# Fitting a minibinder to a glycosyltransferase-like domain

A tryptophan, its broad indole ring carried on a helix, is the most distinctive residue of the site studied here. The target was a glycosyltransferase subfamily 4-like N-terminal domain-containing protein from a marine sediment metagenome.

Target sequence: MRISFTGTSHRDLTKRQWGELLAYLTKHREEINRIHHGDCINADTQFHALVEHLGMRHLVVLHPPRSSKKRAFCSAPISAAPAPYLKRNRKLATICDVLLAAPAQEREIQRSGTWATIRYARALGRPVKIFIP

Starting minibinder, 70 residues: MSEEEYERLWNELHQAVQFQKDTVRKLNAEGARILKMLFEVKKGYVEGHVKYETKDGEIVKVKIRRPIKN

In silico complex, binder last:
Amino acid sequence: MRISFTGTSHRDLTKRQWGELLAYLTKHREEINRIHHGDCINADTQFHALVEHLGMRHLVVLHPPRSSKKRAFCSAPISAAPAPYLKRNRKLATICDVLLAAPAQEREIQRSGTWATIRYARALGRPVKIFIP
Amino acid sequence: MSEEEYERLWNELHQAVQFQKDTVRKLNAEGARILKMLFEVKKGYVEGHVKYETKDGEIVKVKIRRPIKN
């Protein structure tokens, strides 16, 4: 099972989101064979730390932003070239079997990158697991 | 996992994330400094400022360019 993770670059995961992501990764550890995320500061970095803690770093493919201010530079075996925001969000939604999403707000909003990625994945028929704050 | 073990793990991973974020911030700042130096070498000068005090006691700050030697 290939997973993609999307979360906000504007704040850290809540303890609730973090704990539920830990539980999800632990439960599905033997099924997961690839992990994609955006290599952004905050949510993506905390997700990456969970992946490393579980010994799953070898499965990671990074999809970094062009902005060095927003890029986390996580350590992973594979990294795509930096790309613009919309292209990265589309790629994350397309390349996965399941999208894991940790939005900053429980409500869907138009100016959220995380919610934009959710909408795109749903339009593509990808299952989405939402981790509300 | 006990509540104490969970809290300890949260704190440990959170500290590691903050260390990574701080390290990247420092490296970005150094990279920006190096890039500026490379642009200055390509242009052949370094920008700076000099301050003059006027006869009225005002401080005037003027932008200047200094050639890079060699």

All structures and outcomes were computed by prediction, and none was measured in an assay. The starting binder could not be placed reliably on the target. Each candidate was made by mutating the best design so far, called the parent, and was judged against it.

## 1. L9R

The binder with L9R was predicted to underperform the parent. The mutation put a long, charged side chain in place of a hydrophobic one in the binder's first helix. Neither design had a dependable pose, so contacts could not explain the decline.

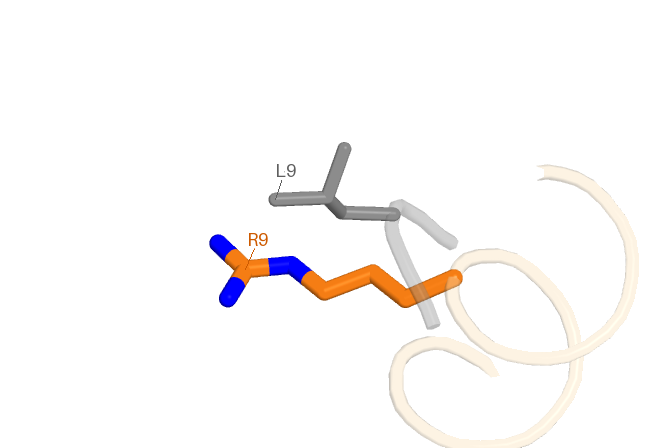
L9R, with the old binder laid onto the new pose, the old side chain gray and the new one orange; target residues, blue in close-ups, are too distant to appear here. Each close-up shows one of several predicted models, with close polar atoms joined by dashes; the text goes by what most predictions agree on, which may be fewer bonds.

## 2. H14Y

H14Y was flagged as probably binding more tightly than the parent in the prediction. The binder now had a defined pose, with Y14, in its first helix, hydrogen bonded to target D12. Tyrosine reaches farther than histidine, which may have brought a donor within range of the carboxylate. This candidate became the parent.

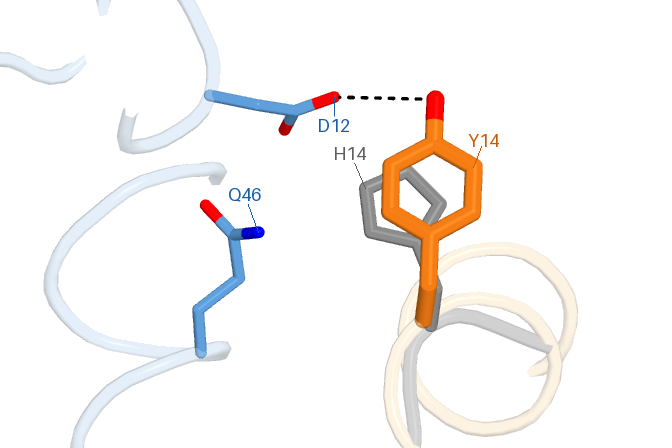
H14Y beside target D12 and Q46.

## 3. E7H+V17L

Scoring E7H+V17L suggested far poorer predicted binding. In the parent's first helix, E7 formed a salt bridge with target K15, and V17 rested against target T45 and Q46. The candidate had no reliable pose. Either the lost charge or the larger leucine could have been responsible, and both mutations were dropped.

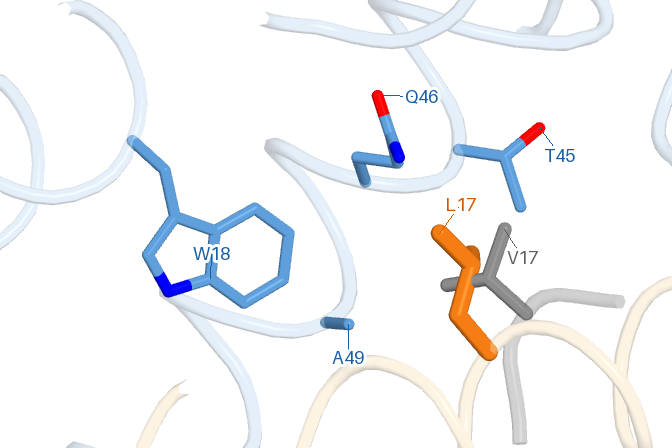
V17L with target W18, T45, Q46 and A49.

## 4. L9I+W10I

For the L9I+W10I variant, the predicted affinity declined. These neighbours in the first helix had both touched target W18, with binder L9 also meeting target H53 and binder W10 meeting target K15. After mutation the pose became uncertain. Isoleucine offers less surface than an indole, and its branched beta carbon suits a helix less well than leucine does, so either change may have contributed.

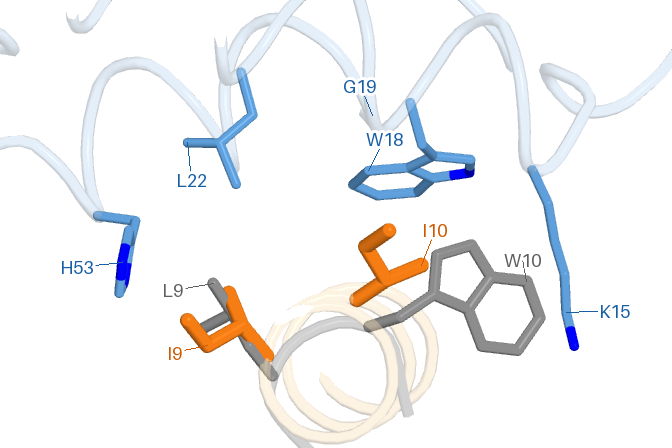
L9I+W10I with target K15, W18, G19, L22 and H53.

## 5. L13M+K21M

After L13M+K21M, the binder was expected to bind much more loosely. Along the parent's first helix, L13 nestled among target W18, L50 and H53, while K21 donated a hydrogen bond to target N42. Methionine is more flexible than leucine and lacks lysine's amino group. Either difference might explain why no clear binding position remained.

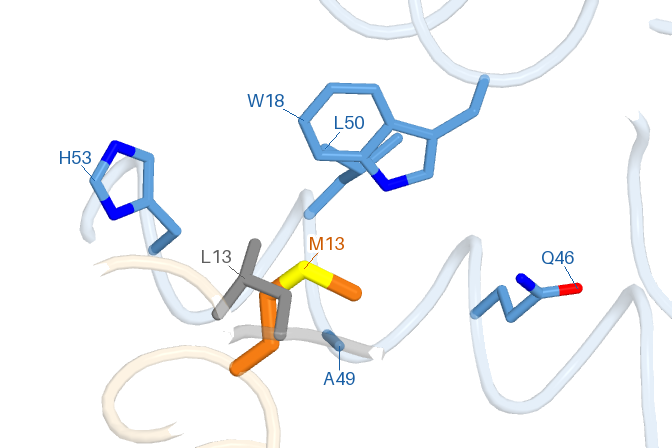
L13M, laid onto the earlier design's pose, with target W18, Q46, A49, L50 and H53.

## 6. V24I

The binder with V24I was predicted to fall far short of the parent. Binder V24, late in the first helix, had lain against the ring of target F73. Adding a single methylene group left the complex without a trustworthy arrangement. Because both side chains are hydrophobic and beta-branched, limited room was the likeliest explanation.

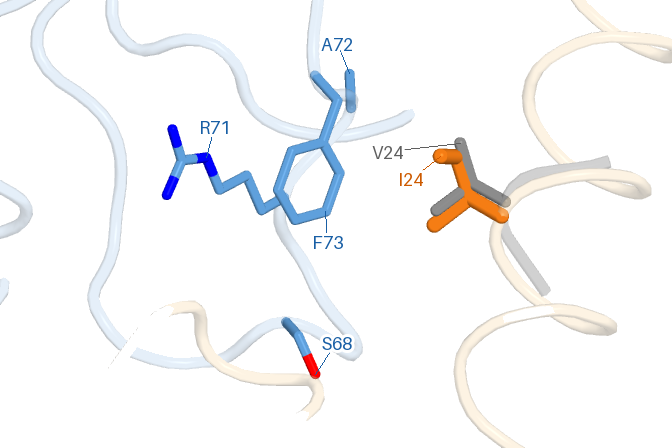
V24I with target S68, R71, A72 and F73.

## 7. W10V+L13Y

The prediction flagged W10V+L13Y as probably much looser than the parent. Binder W10 had covered target K15 and W18, and binder L13 had met target W18, L50 and H53. The candidate could not be placed with confidence. Valine may have left a gap, or tyrosine may have crowded a space that suited leucine.

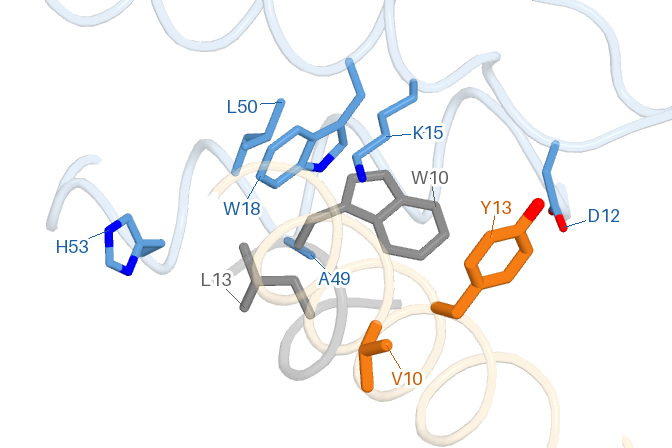
W10V+L13Y, laid onto the earlier design's pose, with target D12, K15, W18, A49, L50 and H53.

## 8. E7Q+K21F

Scoring E7Q+K21F pointed to much weaker computed binding. Both parent residues had made polar contacts, binder E7 with target K15 and binder K21 with target N42. Glutamine cannot form a salt bridge, and phenylalanine cannot replace lysine as a hydrogen bond donor. The pose became indefinite, but the two effects could not be separated.

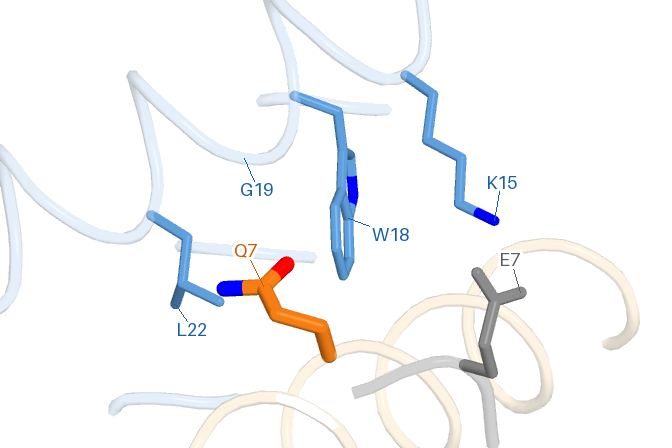
E7Q, laid onto the earlier design's pose, with target K15, W18, G19 and L22.

## 9. W10E+V17H

For W10E+V17H, the modelled affinity fell sharply. A carboxylate replaced the binder indole that had lain on target K15 and W18, and a polar ring replaced the compact valine beside target T45 and Q46. No convincing pose emerged, plausibly because nonpolar packing suffered at one or both positions. The parent still carried only H14Y.

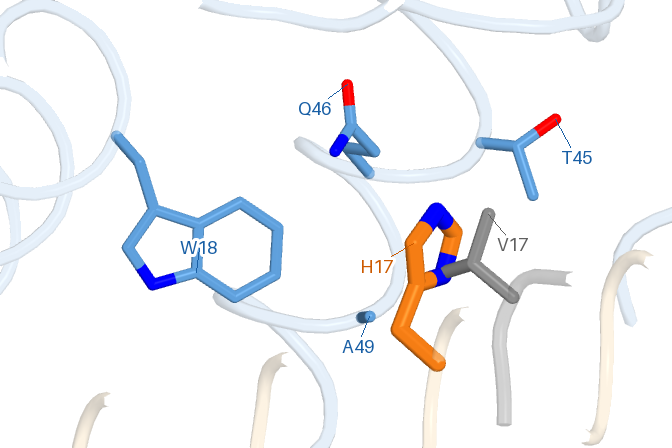
V17H with target W18, T45, Q46 and A49.

## 10. H49Y

After H49Y, the binder was predicted to bind far more tightly. Position 49 lay in the binder's second strand, and neither histidine nor tyrosine there made lasting contact with the target. New packing appeared elsewhere: binder K21 met target I41, and binder I34 and M37 met target F73. Tyrosine may have settled the binder's own fold and so presented those residues better. The mutation was carried forward.

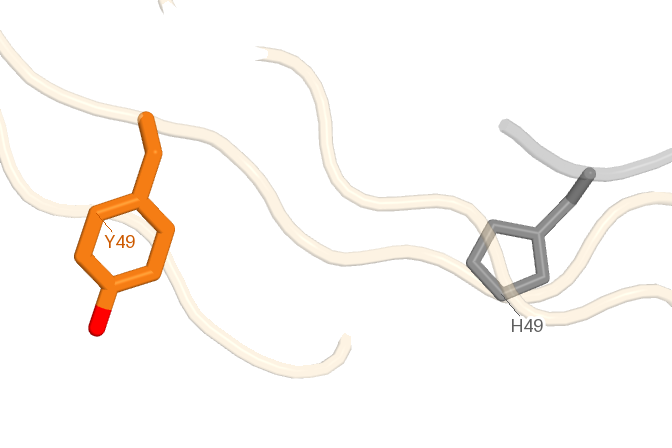
H49Y, with the old binder laid onto the new pose and no target residue near enough to draw.

## 11. L13A+Q20A

The binder with L13A+Q20A was computed to underperform the new parent by a wide margin. In the first helix, L13 had contacted target A49, L50 and H53, and Q20 had hydrogen bonded to the backbone of target A72. Alanine favors helices, but its methyl group offers little packing surface and no hydrogen bond. Either truncation might have caused the loss of a defined pose.

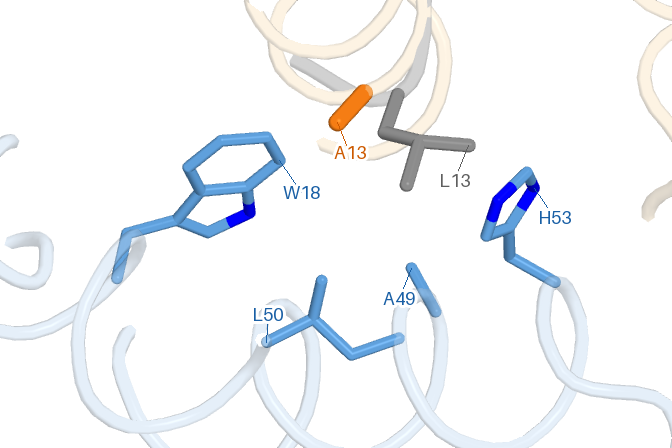
L13A, laid onto the earlier design's pose, with target W18, A49, L50 and H53.

## 12. A16K+T23V

A16K+T23V was flagged in the prediction as probably tighter than the parent. Neither of these first-helix positions had consistently touched the target. The new K16 lay against target A49 and formed a salt bridge with target E52, using both its hydrocarbon stem and its charged tip. Binder V23 made no stable contact, and binder Q18 lost a hydrogen bond to target D12. The lysine offered a plausible explanation, but it was never tested alone. Both mutations passed into the parent.

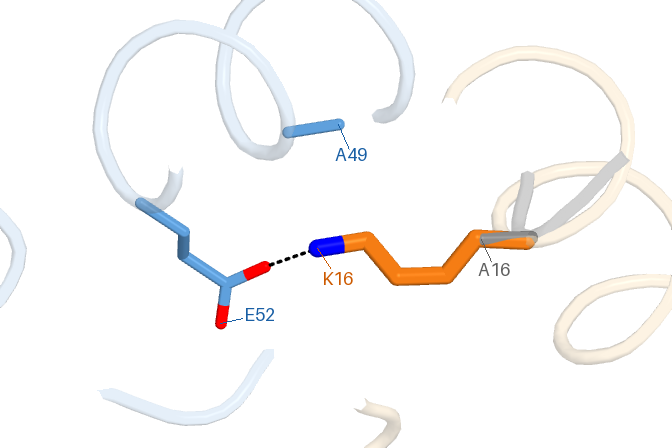
A16K with target A49 and E52.

## 13. Y14W

Scoring Y14W suggested essentially unchanged predicted binding. Tryptophan preserved the hydrogen bond to target D12, its ring NH presumably standing in for the tyrosine hydroxyl. Either large aromatic donor seemed to serve where the smaller histidine had done less well. The parent kept Y14.

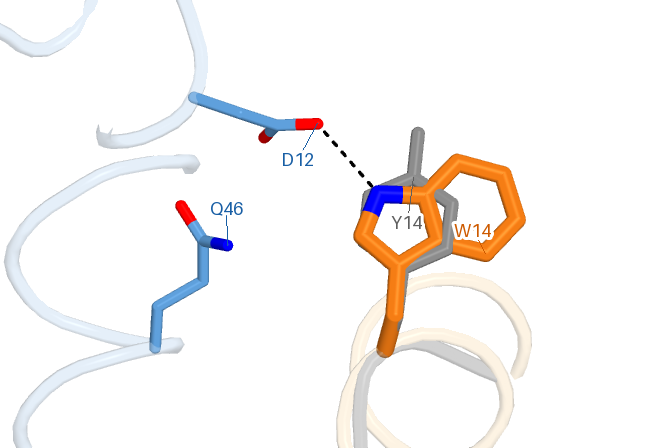
Y14W beside target D12 and Q46.

## 14. I34V

For the I34V variant, the computed affinity held roughly steady. This residue in the binder's first strand still touched target F73 after losing a carbon, so the extra reach of isoleucine appeared unnecessary. Without a gain, the mutation was not adopted.

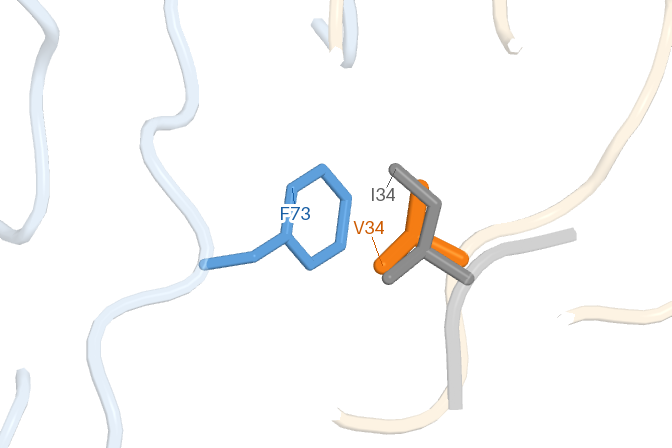
I34V beside target F73.

## 15. Q20H+F39M

After Q20H+F39M, the binder was expected to bind far more loosely. Binder H20 retained the hydrogen bond to the backbone of target A72. In the first strand, F39 had only grazed target E52, and M39 made no persistent contact.

More changed elsewhere. Binder K21 gained a salt bridge with target D12 but left target I41, while binder I34 and L38 lost their packing against target F73 and S75, respectively. One or both mutations may have shifted the strand away from the target loop, at a cost the new salt bridge did not repay.

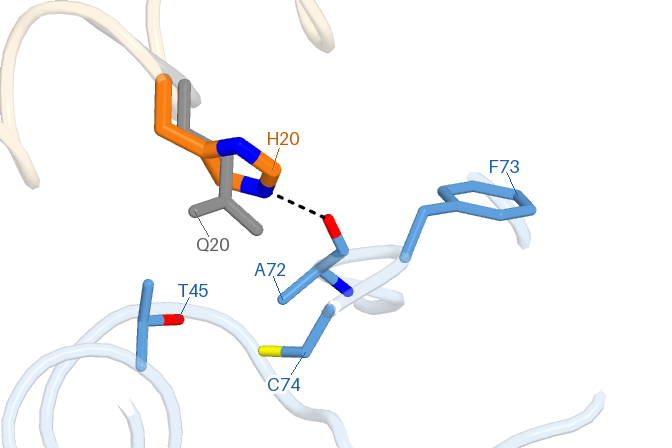
Q20H with target T45, A72, F73 and C74.

## 16. Y6K+L38K

The binder with Y6K+L38K was predicted to roughly match the parent. Early in the first helix, Y6 had leaned on target W18 and G19, whereas K6 merely brushed that tryptophan. In the first strand, K38 kept leucine's contact with target S75 but brought a positive charge near target R57. Both apparent drawbacks were tolerated, perhaps because they lay at the rim of the interface. The parent was retained.

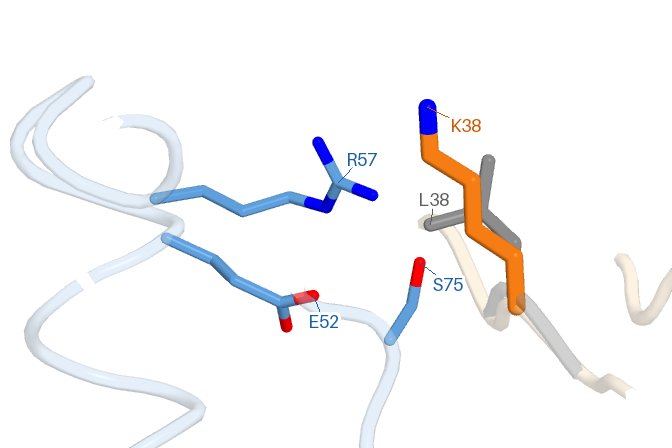
L38K with target E52, R57 and S75.

## 17. L38K+E58K

The prediction flagged L38K+E58K as probably indistinguishable from the parent. Binder K38 again touched target S75 and sat near the like charge of target R57. Position 58, in the binder's third strand, had no regular target contact before or after its charge was reversed. Lysine's hydrocarbon stem may have replaced leucine adequately, but neither mutation was kept.

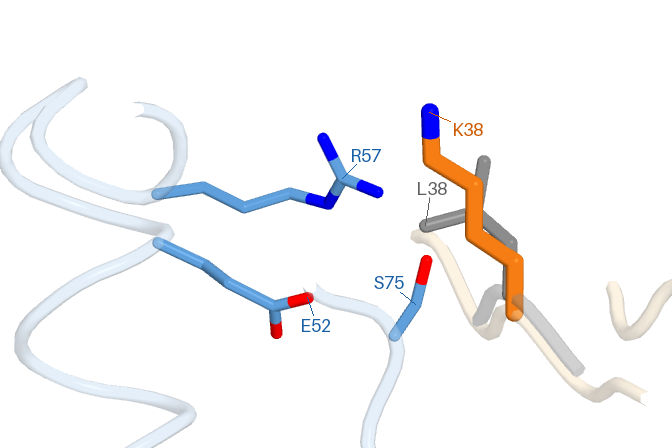
L38K in this candidate, beside target E52, R57 and S75.

## 18. E7Y

Scoring E7Y suggested about the same modelled binding, and the parent stood. The salt bridge to target K15 disappeared, and binder Y7 found no steady contact in its place. That ion pair therefore seemed dispensable. This cast suspicion on V17L and K21F in candidates 3 and 8, although those had an earlier parent and different replacements for E7.

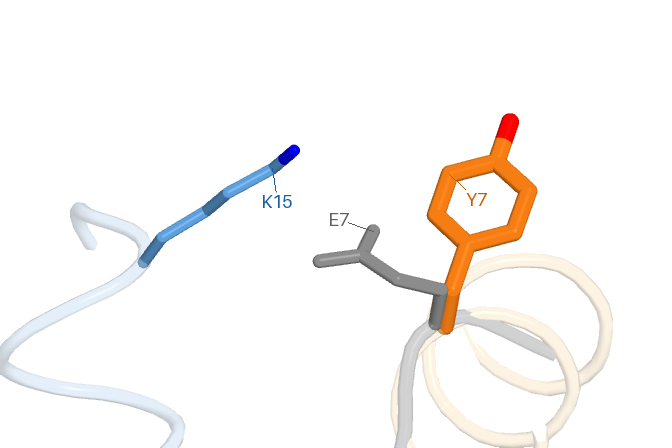
E7Y beside target K15.

## The best design and its interface

Candidate 12 was the best overall. It carried H14Y+A16K+T23V+H49Y, had a confidently modelled interface, and was predicted to bind far better than the starting design.

Final sequence: MSEEEYERLWNELYQKVQFQKDVVRKLNAEGARILKMLFEVKKGYVEGYVKYETKDGEIVKVKIRRPIKN

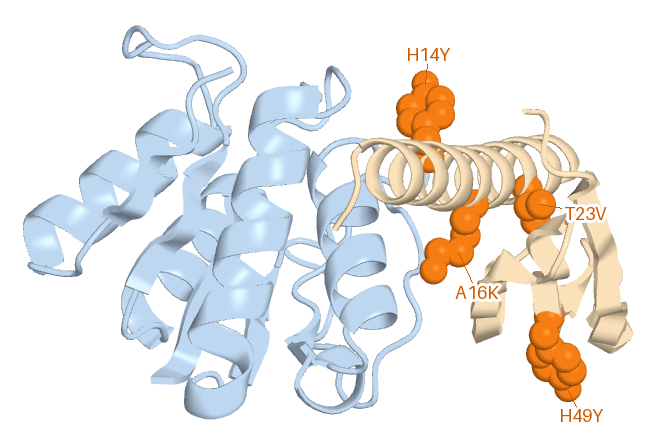
The whole final complex, with the target pale blue, the binder pale orange and the side chains that differ from the start as orange spheres.

The predictions favored a binder with one long helix running from target W18 to the loop bearing target F73. At one end, the hydrophobic binder residues L9, W10 and L13 together covered target K15, W18, A49 and H53. Farther along, compact valines at binder positions 17 and 24 met target T45 and Q46, and target F73, respectively.

Polar contacts flanked this packing. Binder position 14 did best with a large aromatic donor, tyrosine or tryptophan, for target D12. The favored design also paired binder K16 with target E52, binder Q20 and N28 with the backbone of target A72 and S68, and binder K21 with target N42. Its first strand added aliphatic packing against target F73 and S75, and tyrosine was preferred to histidine at binder position 49 despite making no steady target contact.

Binder positions 6, 7, 34, 38 and 58 tolerated the replacements tried. The predictions argued against arginine at binder position 9 and against even a small enlargement of V24. They also disfavored every candidate that altered binder W10, L13, V17, Q20 or K21. Although those mutations were tested only in pairs, the predictions favored keeping these side chains as they were.